# Shaping a nanobody against a fungal CENP-V/GFA domain

The surface this nanobody covers is a patch of β-strands and neighbouring loops, with aromatic side chains, exposed backbone and charges of both signs. It belongs to a CENP-V/GFA domain-containing protein from Aspergillaceae. Every structure and outcome here is a computed prediction, untested in the laboratory.

Target sequence: MPYTGRCNCTSISITLPAQPERSVACHCLNCKKAGGGSFSINYFINQDDMTIEDPSQAMKIYHDPNTSSGNKIQRHFCSSCGSPLFTLSPKVPGKAYLKAALFDSVSKPESVFFGDKQEEWVSISTA

Starting nanobody: QVQLQESGGGLVQAGGSLRLSCAASGNTSLTGFMGWYRQAPGKEREFVAAILMGGTTGYADSVKGRFTISRDNAKNTVYLQMNSLKPEDTAVYYCASIDYDYWGQGTQVTVSS

Predicted starting complex, target first:
């Protein structure tokens, strides 16, 4: 079953062939700043599985050189509404970290990245 | 800090198989996103495979269908099963904690034609 998410203004949609079974929670500071929340939820998927519809050409890339590990991350976002869309890392070519919040139904996380930066009042079930 | 120790490398004939192991010790909470990378002489280190704590995997196109990454969370160990090996798979193979940028010392894999 196709699984489609949209940015807040709906000008960009991203479709996967199916909802991924599990997601990943990330507590790195860059994810918190990009999304404005206490963590992000991402799908670790093949970049080629994404079908992106962006007729207004609203998607832009922020080249983030300053992460905790020194990784250079390409953060894709909607320039019309600011919604984060997905990130690419040169360390894992061909894969994408797709923002699960774009979708109405979000899969449970299977793991937590940067758990040492998790706020003490946040609890995430991975069962 | 986490320490990563690779083992299982060696010399194998083309078409053969090897299984690499990566044992993690120390702060194993840093092993949520593990992977294998390889570096052939005169080439840059390249991605081979990755695995999340819950078992989701990803592979480089050049190894898809031939290599399988797996993990045993009770043993804090990640494996790379390498089948149908080719001479172009010859490299030093490194285990990594990808997000935290910790690396093992590497294990040599040599595939003879």
């Amino acid at each position: 079953m196709p699984y489609t998410g949209r940015c807040n203004c709906t000008s960009i949609s991203i479709t996967l062939p199916a909802q991924p079974e599990r997601s990943v929670a990330c507590h790195c500071l860059n994810c918190k700043k990009a999304g404005g929340g206490s963590f992000s939820i991402n799908y670790f998927i093949n970049q080629d599985d994404m079908t992106i519809e962006d007729p207004s050409q609203a998607m832009k890339i922020y080249h983030d050189p300053n992460t905790s590990s020194g990784n250079k991350i390409q953060r894709h976002f909607c320039s019309s509404c600011g919604s984060p869309l997905f990130t690419l890392s040169p360390k894992v070519p061909g894969k994408a970290y797709l923002k699960a919040a774009l979708f109405d139904s979000v899969s449970k996380p299977e793991s937590v990245f940067f758990g040492d930066k998790q706020e003490e009042w946040v609890s995430i079930s991975t069962a | 800090q986490v320490q990563l120790q690779e083992s299982g490398g060696g010399l194998v004939q083309a078409g053969g198989s090897l299984r690499l192991s990566c044992a993690a010790s120390g702060n194993t909470s840093l092993t949520g996103f593990m992977g294998w990378y390889r570096q052939a002489p005169g080439k840059e280190r390249e991605f081979v495979a990755a695995i999340l704590m819950g078992g989701t995997t990803g592979y480089a196109d050049s190894v898809k269908g031939r290599f399988t990454i797996s993990r045993d969370n009770a043993k804090n160990t990640v494996y790379l099963q390498m089948n149908s090996l080719k001479p172009e798979d010859t490299a030093v193979y490194y285990c990594a904690s990808i997000d935290y940028d910790y690396w093992g010392q590497g294990t040599q894999v040599t595939v003879s034609s």

Numbering runs sequentially along each chain, without an antibody numbering scheme. The target's strands present Val24, Phe44, Tyr97 and Phe113, while its loops supply Lys91, Val92, Glu110, Phe114 and Asp116. The nanobody meets them with its three binding loops, CDR1 to CDR3, and with framework residues Tyr37 and Phe47. Each step mutates the baseline, the best nanobody so far.

## 1. What happens with glycine 55 to arginine and tyrosine 100 to phenylalanine?

The design ranks far lower, with no reliable placement on the target. In the baseline, CDR2's Gly55 hydrogen-bonds through its backbone to the target's Glu110, and CDR3's Tyr100 bonds to the target's Asp116 and Phe114 backbone. Crowding the first site or removing the hydroxyl at the second could be responsible.

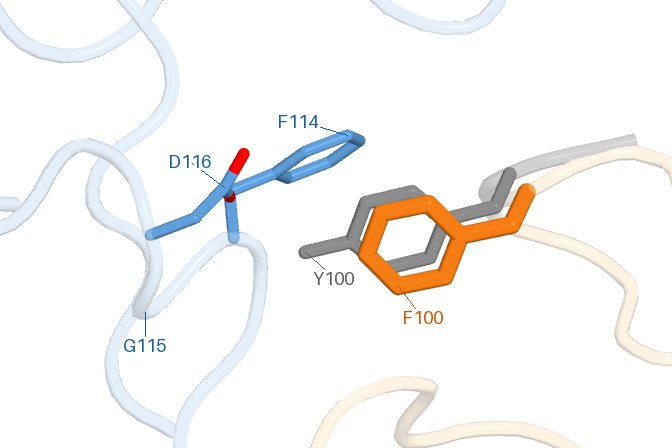
Tyrosine 100 to phenylalanine, with the old side chain gray, the new one orange, and target Phe114, Gly115 and Asp116 blue. Throughout, dashed lines are the polar contacts of just the one model drawn; some don't hold up in repeat predictions, and the text doesn't count them.

## 2. How about phenylalanine 33 to leucine, leucine 52 to phenylalanine, isoleucine 98 to tryptophan and aspartate 101 to tryptophan?

This combination ranks far lower, and its position is uncertain. The binder's Phe33, in CDR1, and Leu52, in CDR2, both rested against the target's Phe44 and Phe113. Ile98 and Asp101, in CDR3, held the target's Lys91, the aspartate through a salt bridge that tryptophan cannot form.

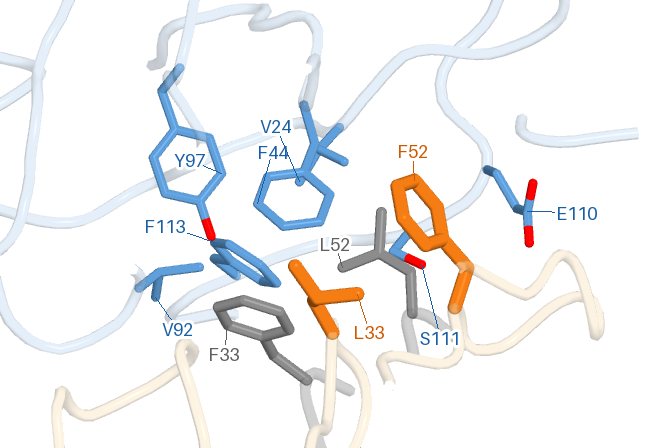
Leucine 52 to phenylalanine and phenylalanine 33 to leucine, near target Phe44, Tyr97 and Phe113.

## 3. What follows from leucine 52 to arginine and threonine 56 to histidine?

The ranking falls far lower, and no dependable complex emerges. Arginine puts a charge where leucine met the target's oily Val24, Phe44 and Phe113. Histidine replaces the small CDR2 hydroxyl that bonded to the target's Glu110. Either could disrupt the fit.

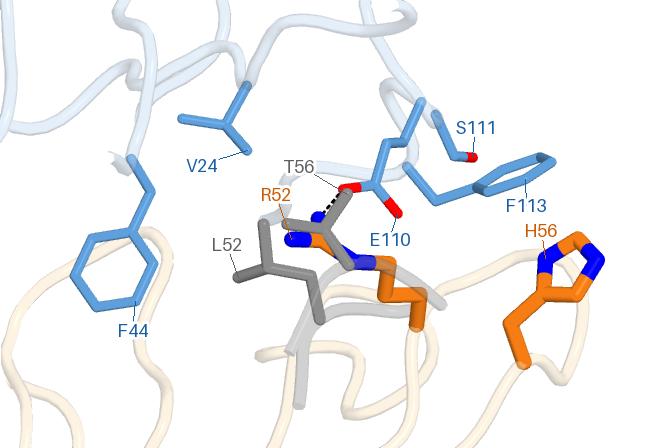
Leucine 52 to arginine and threonine 56 to histidine, near target Phe44, Glu110 and Phe113.

## 4. Where do phenylalanine 33 to tyrosine, threonine 56 to asparagine, glycine 58 to glutamine and tyrosine 100 to glutamate lead?

They lead to a far lower rank and an unresolved placement. The binder's Gly58 only grazed the target, but the other three made substantial contacts. Tyr33 adds a hydroxyl to a hydrophobic patch, and Glu100 may be repelled by the target's Asp116.

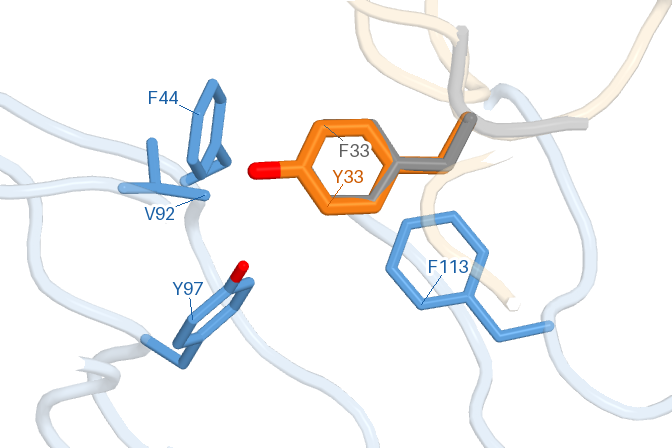
Phenylalanine 33 to tyrosine, laid onto the earlier pose beside target Phe44, Val92, Tyr97 and Phe113.

## 5. What comes of leucine 52 to isoleucine, glycine 54 to alanine, threonine 56 to valine and isoleucine 98 to serine?

The variant ranks far lower and cannot be placed with confidence. The binder's Gly54 and Thr56 both bonded to the target's Glu110, and valine keeps threonine's shape without its hydroxyl. Serine also removes the bulk that lay against the target's Lys91. The individual costs cannot be separated.

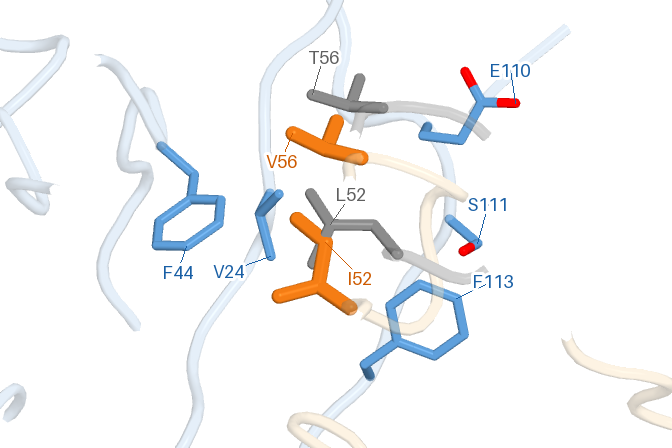
Leucine 52 to isoleucine and threonine 56 to valine, near target Val24, Phe44 and Glu110.

## 6. And phenylalanine 33 to tryptophan, leucine 52 to phenylalanine, glycine 54 to glutamine and threonine 57 to alanine?

These rank far lower, leaving the binding geometry in doubt. The binder's Thr57 was marginal to the interface. Positions 33 and 52, however, share the target's Phe44 and Phe113, so enlarging both may overfill that space.

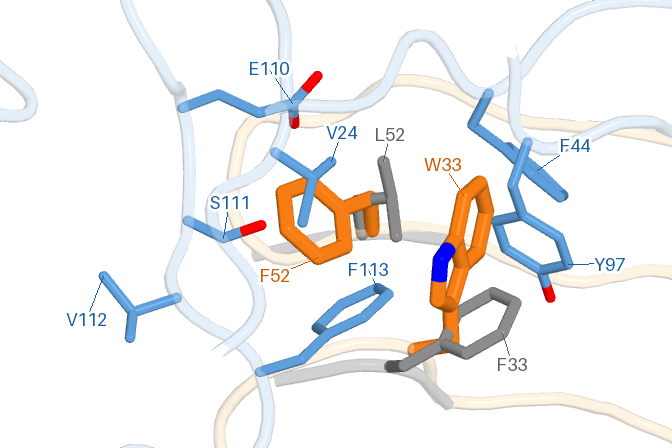
Phenylalanine 33 to tryptophan and leucine 52 to phenylalanine, laid onto the earlier pose near target Phe44 and Phe113.

## 7. What do glycine 32 to histidine, leucine 52 to lysine, threonine 56 to asparagine and threonine 57 to leucine do?

Together they rank far lower, without a trustworthy pose. The binder's Gly32 and Thr57 had only brushed the target. Likelier causes are lysine's charge on leucine's hydrophobic site and the altered hydrogen-bonding partner for the target's Glu110.

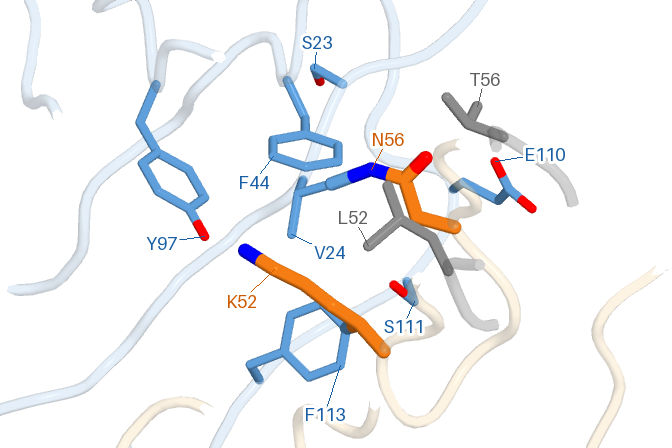
Leucine 52 to lysine and threonine 56 to asparagine, near target Phe44, Glu110 and Phe113.

## 8. What happens with serine 29 to tyrosine and phenylalanine 33 to methionine?

This CDR1 pair ranks higher and becomes the baseline. Neither residue at 29 makes steady contact. Met33 keeps the target's Phe44, Tyr97 and Phe113 but lets go of Val92. The binder's Met53 gains a backbone bond to the target's Ser111, and Tyr100 bonds to the target's Gly115 backbone, while Ile98 stops packing on Lys91. Flexible methionine may let the loops settle, though neither mutation is tried alone.

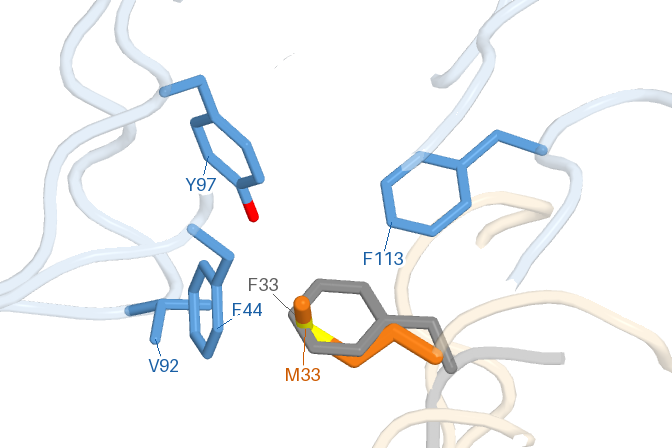
Phenylalanine 33 to methionine, with target Phe44, Val92, Tyr97 and Phe113.

## 9. How do threonine 31 to leucine, glycine 32 to glutamate, methionine 53 to arginine and aspartate 99 to leucine fare?

The design ranks higher, and all four mutations are carried forward. Where glycine hardly reached, Glu32 hydrogen-bonds to the target's Ser111 and Val112 backbone and packs against Val112 and Phe113. Leu99 lies on the target's Phe113 and Phe114 as aspartate did, probably a better chemical match for those rings. Arg53 keeps the backbone bond to Ser111 but not the packing, and Leu31 has no steady contact.

Elsewhere, the binder's Met33 trades the target's Tyr97 for Val92, Thr57 gains a backbone bond to the target's Lys95, and Tyr100 loses its bond to Gly115. The credit belongs to the set.

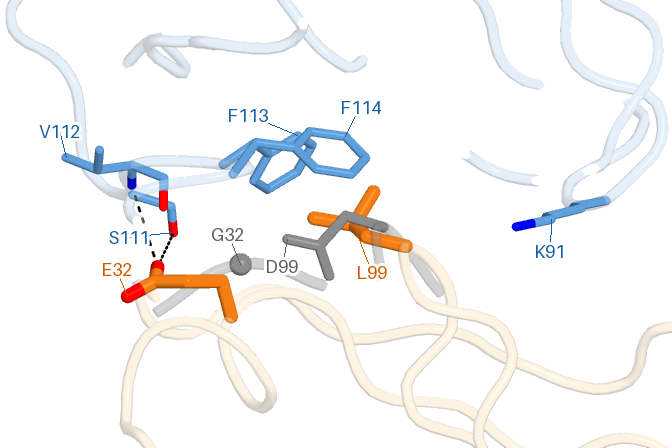
Aspartate 99 to leucine and glycine 32 to glutamate, with target Ser111, Val112, Phe113 and Phe114.

## 10. What about glutamate 32 to aspartate, leucine 52 to threonine, glycine 55 to aspartate and isoleucine 98 to phenylalanine?

The result ranks far lower. Asp32, apparently too short, loses the bonds to the target's Ser111 and Val112. Thr52 gains a bond to the target's Glu110 but leaves Phe113, while Asp55 gives up glycine's bond to Glu110, perhaps through charge repulsion. Phe98 touches the target's Val92 and loses the backbone bond to Lys91.

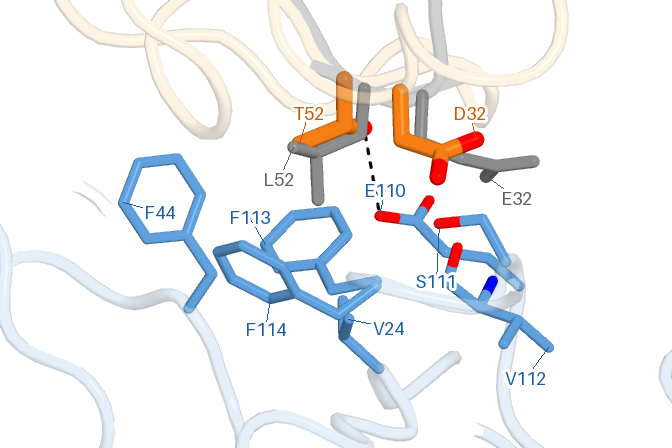
Leucine 52 to threonine and glutamate 32 to aspartate, near target Glu110, Ser111 and Phe113.

## 11. Where do leucine 52 to tyrosine and aspartate 101 to glutamate land?

They rank far lower. Yet Tyr52 adds contact with the target's Val24, and Glu101 keeps the salt bridge to the target's Lys91. The losses lie elsewhere: the binder's Glu32, Met33 and Gly54 lose their respective links to Val112's backbone, Val92 and Glu110. The longer side chains may displace their neighbours.

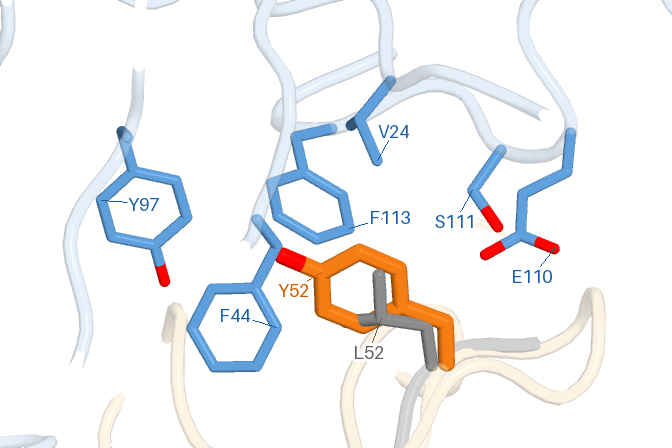
Leucine 52 to tyrosine, near target Val24, Phe44, Glu110 and Phe113.

## 12. What follows from leucine 52 to valine and leucine 99 to phenylalanine?

This pair ranks lower. Both residues keep their target partners, but the binder's Glu32 loses its bond to the target's Val112, and Ile98 its bond to the target's Lys91. Changing the size of hydrophobic side chains may shift the loops enough to break nearby hydrogen bonds.

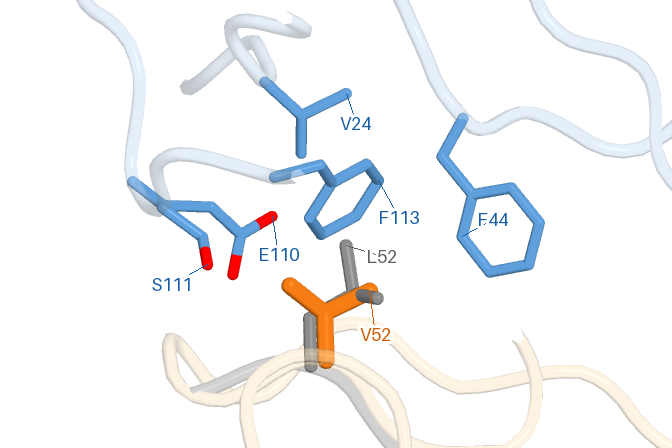
Leucine 52 to valine, near target Phe44, Glu110 and Phe113.

## 13. How about tyrosine 29 to tryptophan and glycine 58 to proline?

The rank is about level, so the baseline stays. Tyr29 by now rests on the target's Asp116, and tryptophan also reaches Gly115. Pro58 adds packing on the target's Phe44, Val92 and Lys95. However, the binder's Thr57 loses its Lys95 bond, Met33 leaves Val92, and Gly54 switches from the target's Glu110 to Ser111. Gains and losses seem to cancel.

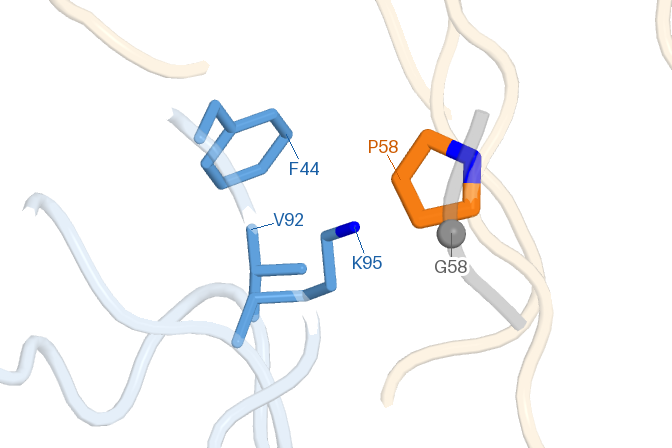
Glycine 58 to proline, with target Phe44, Val92 and Lys95.

## 14. What comes of leucine 52 to phenylalanine and tyrosine 100 to glutamate?

The variant ranks lower. Phe52 reaches the target's Val24, but Glu100 abandons the target's Asp116, as expected for like charges, and keeps only Phe114. The binder's Glu32 also loses its bond to the target's Val112, and the backbone bond to Lys95 passes from the binder's Thr57 to Tyr59.

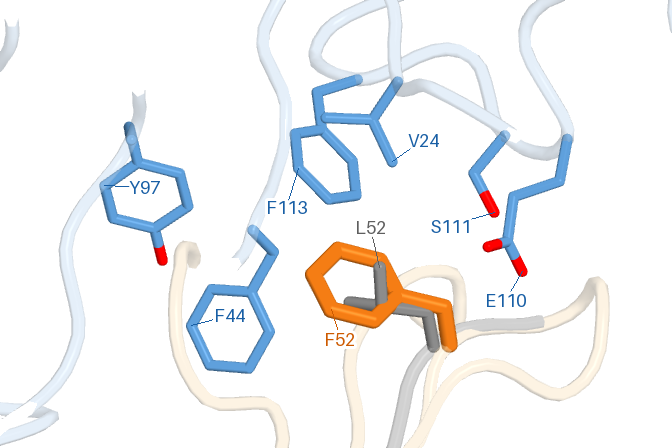
Leucine 52 to phenylalanine, near target Val24, Phe44 and Phe113.

## 15. And glycine 54 to phenylalanine with tyrosine 100 to phenylalanine?

These rank lower. Phe54 leans on the target's Glu110, but the backbone bonds from binder positions 54 and 55 to that glutamate disappear, suggesting this stretch needs glycine's freedom. Phe100 stays on the target's Phe114 but, lacking a hydroxyl, loses Asp116. The binder's Glu32 again loses its Val112 bond.

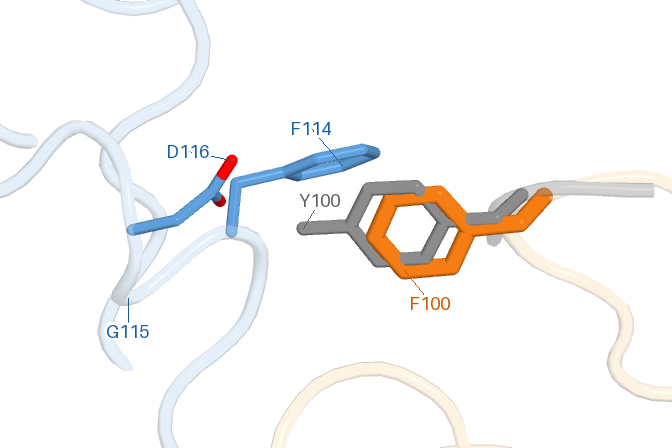
Tyrosine 100 to phenylalanine, with target Phe114, Gly115 and Asp116.

## 16. What do glycine 58 to glutamine, isoleucine 98 to glutamate, leucine 99 to phenylalanine and aspartate 101 to arginine do?

The design ranks far lower, and no credible pose is found. Three mutations fall in CDR3, which held the target's Lys91, Phe113 and Phe114. Arg101 turns the lysine's salt-bridge partner into a like charge, one plausible cause among several.

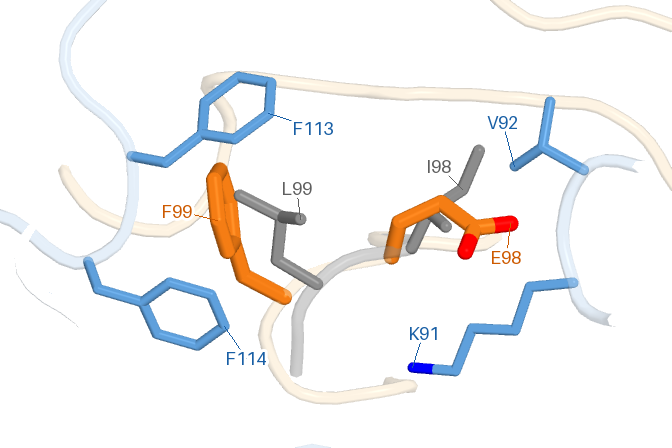
Leucine 99 to phenylalanine and isoleucine 98 to glutamate, laid onto the earlier pose near target Lys91, Phe113 and Phe114.

## 17. How do tyrosine 29 to aspartate, glutamate 32 to aspartate, glycine 54 to serine and threonine 56 to serine fare?

They rank lower. Asp29 leaves the target's Asp116, and Asp32 retains only the target's Phe113. Both serines hydrogen-bond to the target's Glu110, but the backbone bonds from binder positions 54 to 56 vanish, as does Ile98's bond to Lys91. Side-chain hydroxyls seem an incomplete substitute for that backbone grip.

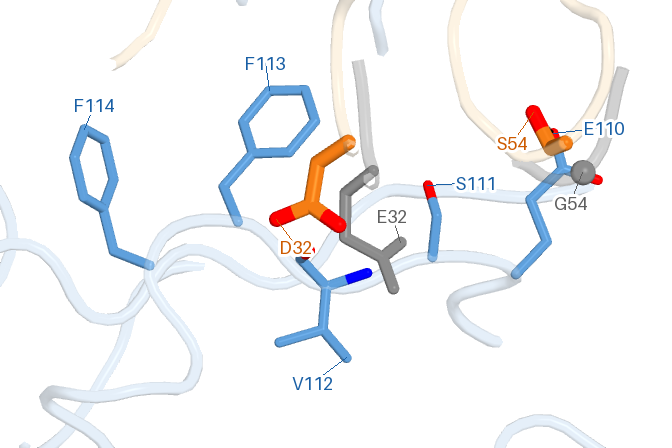
Glutamate 32 to aspartate and glycine 54 to serine, near target Glu110, Ser111 and Phe113.

## 18. What happens with tyrosine 29 to phenylalanine, glutamate 32 to aspartate, methionine 33 to phenylalanine and leucine 99 to valine?

The ranking is far lower. Phe29, Phe33 and Val99 keep their predecessors' partners. Asp32 still touches the target's Ser111 and Val112 but bonds to neither, and leaves Phe113. Those lost bonds may contribute, although the contacts do not fully explain so large a drop.

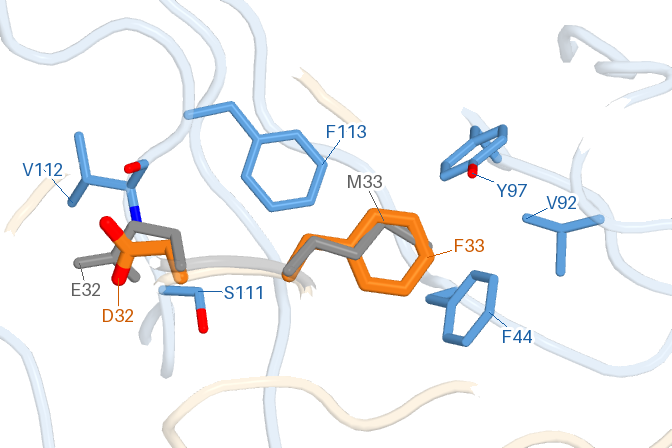
Methionine 33 to phenylalanine and glutamate 32 to aspartate, near target Phe44, Ser111 and Phe113.

## 19. Where do glutamate 32 to isoleucine and leucine 99 to isoleucine lead?

This design ranks far lower. Ile32 packs on the target's Phe113, but its side chain cannot hydrogen-bond to Ser111 or Val112. Ile99 keeps leucine's partners. The binder's Tyr100 swaps its bond to the target's Asp116 for one to Phe114's backbone, and Thr57 releases the target's Lys95. Hydrophobic contact alone appears insufficient at position 32.

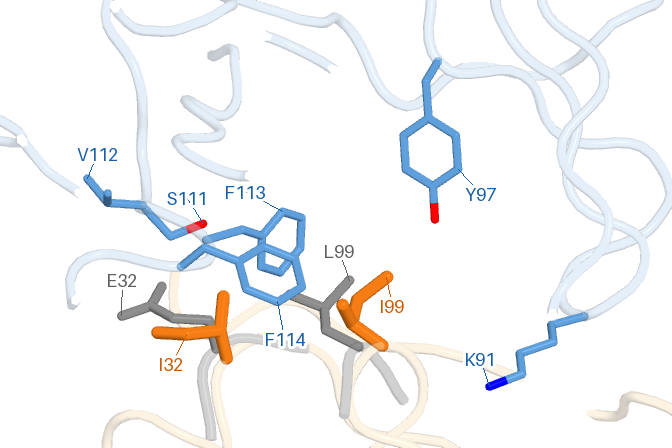
Leucine 99 to isoleucine and glutamate 32 to isoleucine, near target Ser111, Val112, Phe113 and Phe114.

## What does this target want from a binder?

The best design comes from step 9. It ranks far higher than the start, has a confidently predicted interface, and carries Tyr29, Leu31, Glu32, Met33, Arg53 and Leu99.

Final nanobody: QVQLQESGGGLVQAGGSLRLSCAASGNTYLLEMMGWYRQAPGKEREFVAAILRGGTTGYADSVKGRFTISRDNAKNTVYLQMNSLKPEDTAVYYCASILYDYWGQGTQVTVSS

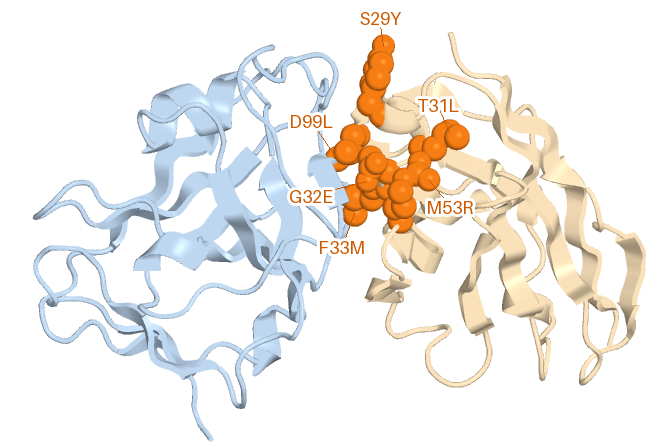
The final complex, with the target pale blue, the binder pale orange and the changed side chains as orange spheres.

Because mutations always come in groups, preferences at single positions are inferences. The predictions favor medium-sized hydrophobic side chains, Met33, Leu52 and Leu99, over the target's Phe44, Phe113 and Phe114, with framework Phe47 on its Val92 and Pro93. Every variant replacing Leu52 ranks lower.

Around that core, they favor polar groups with the right reach. The binder's Glu32 meets the target's Ser111 and Val112 backbone, while Gly54, Gly55 and Thr56 hold the target's Glu110. Tyr100 offers a ring to the target's Phe114 and a hydroxyl to Asp116. Asp101 pairs with the target's Lys91, which Tyr37 and Ile98 also hydrogen-bond.

The predictions argue against charge or aromatic bulk at binder position 52, side chains at 54 and 55, a shorter or nonpolar residue at 32, and like charges facing the target's Lys91, Glu110 or Asp116. Extra packing is not expected to help when it costs the surrounding hydrogen bonds.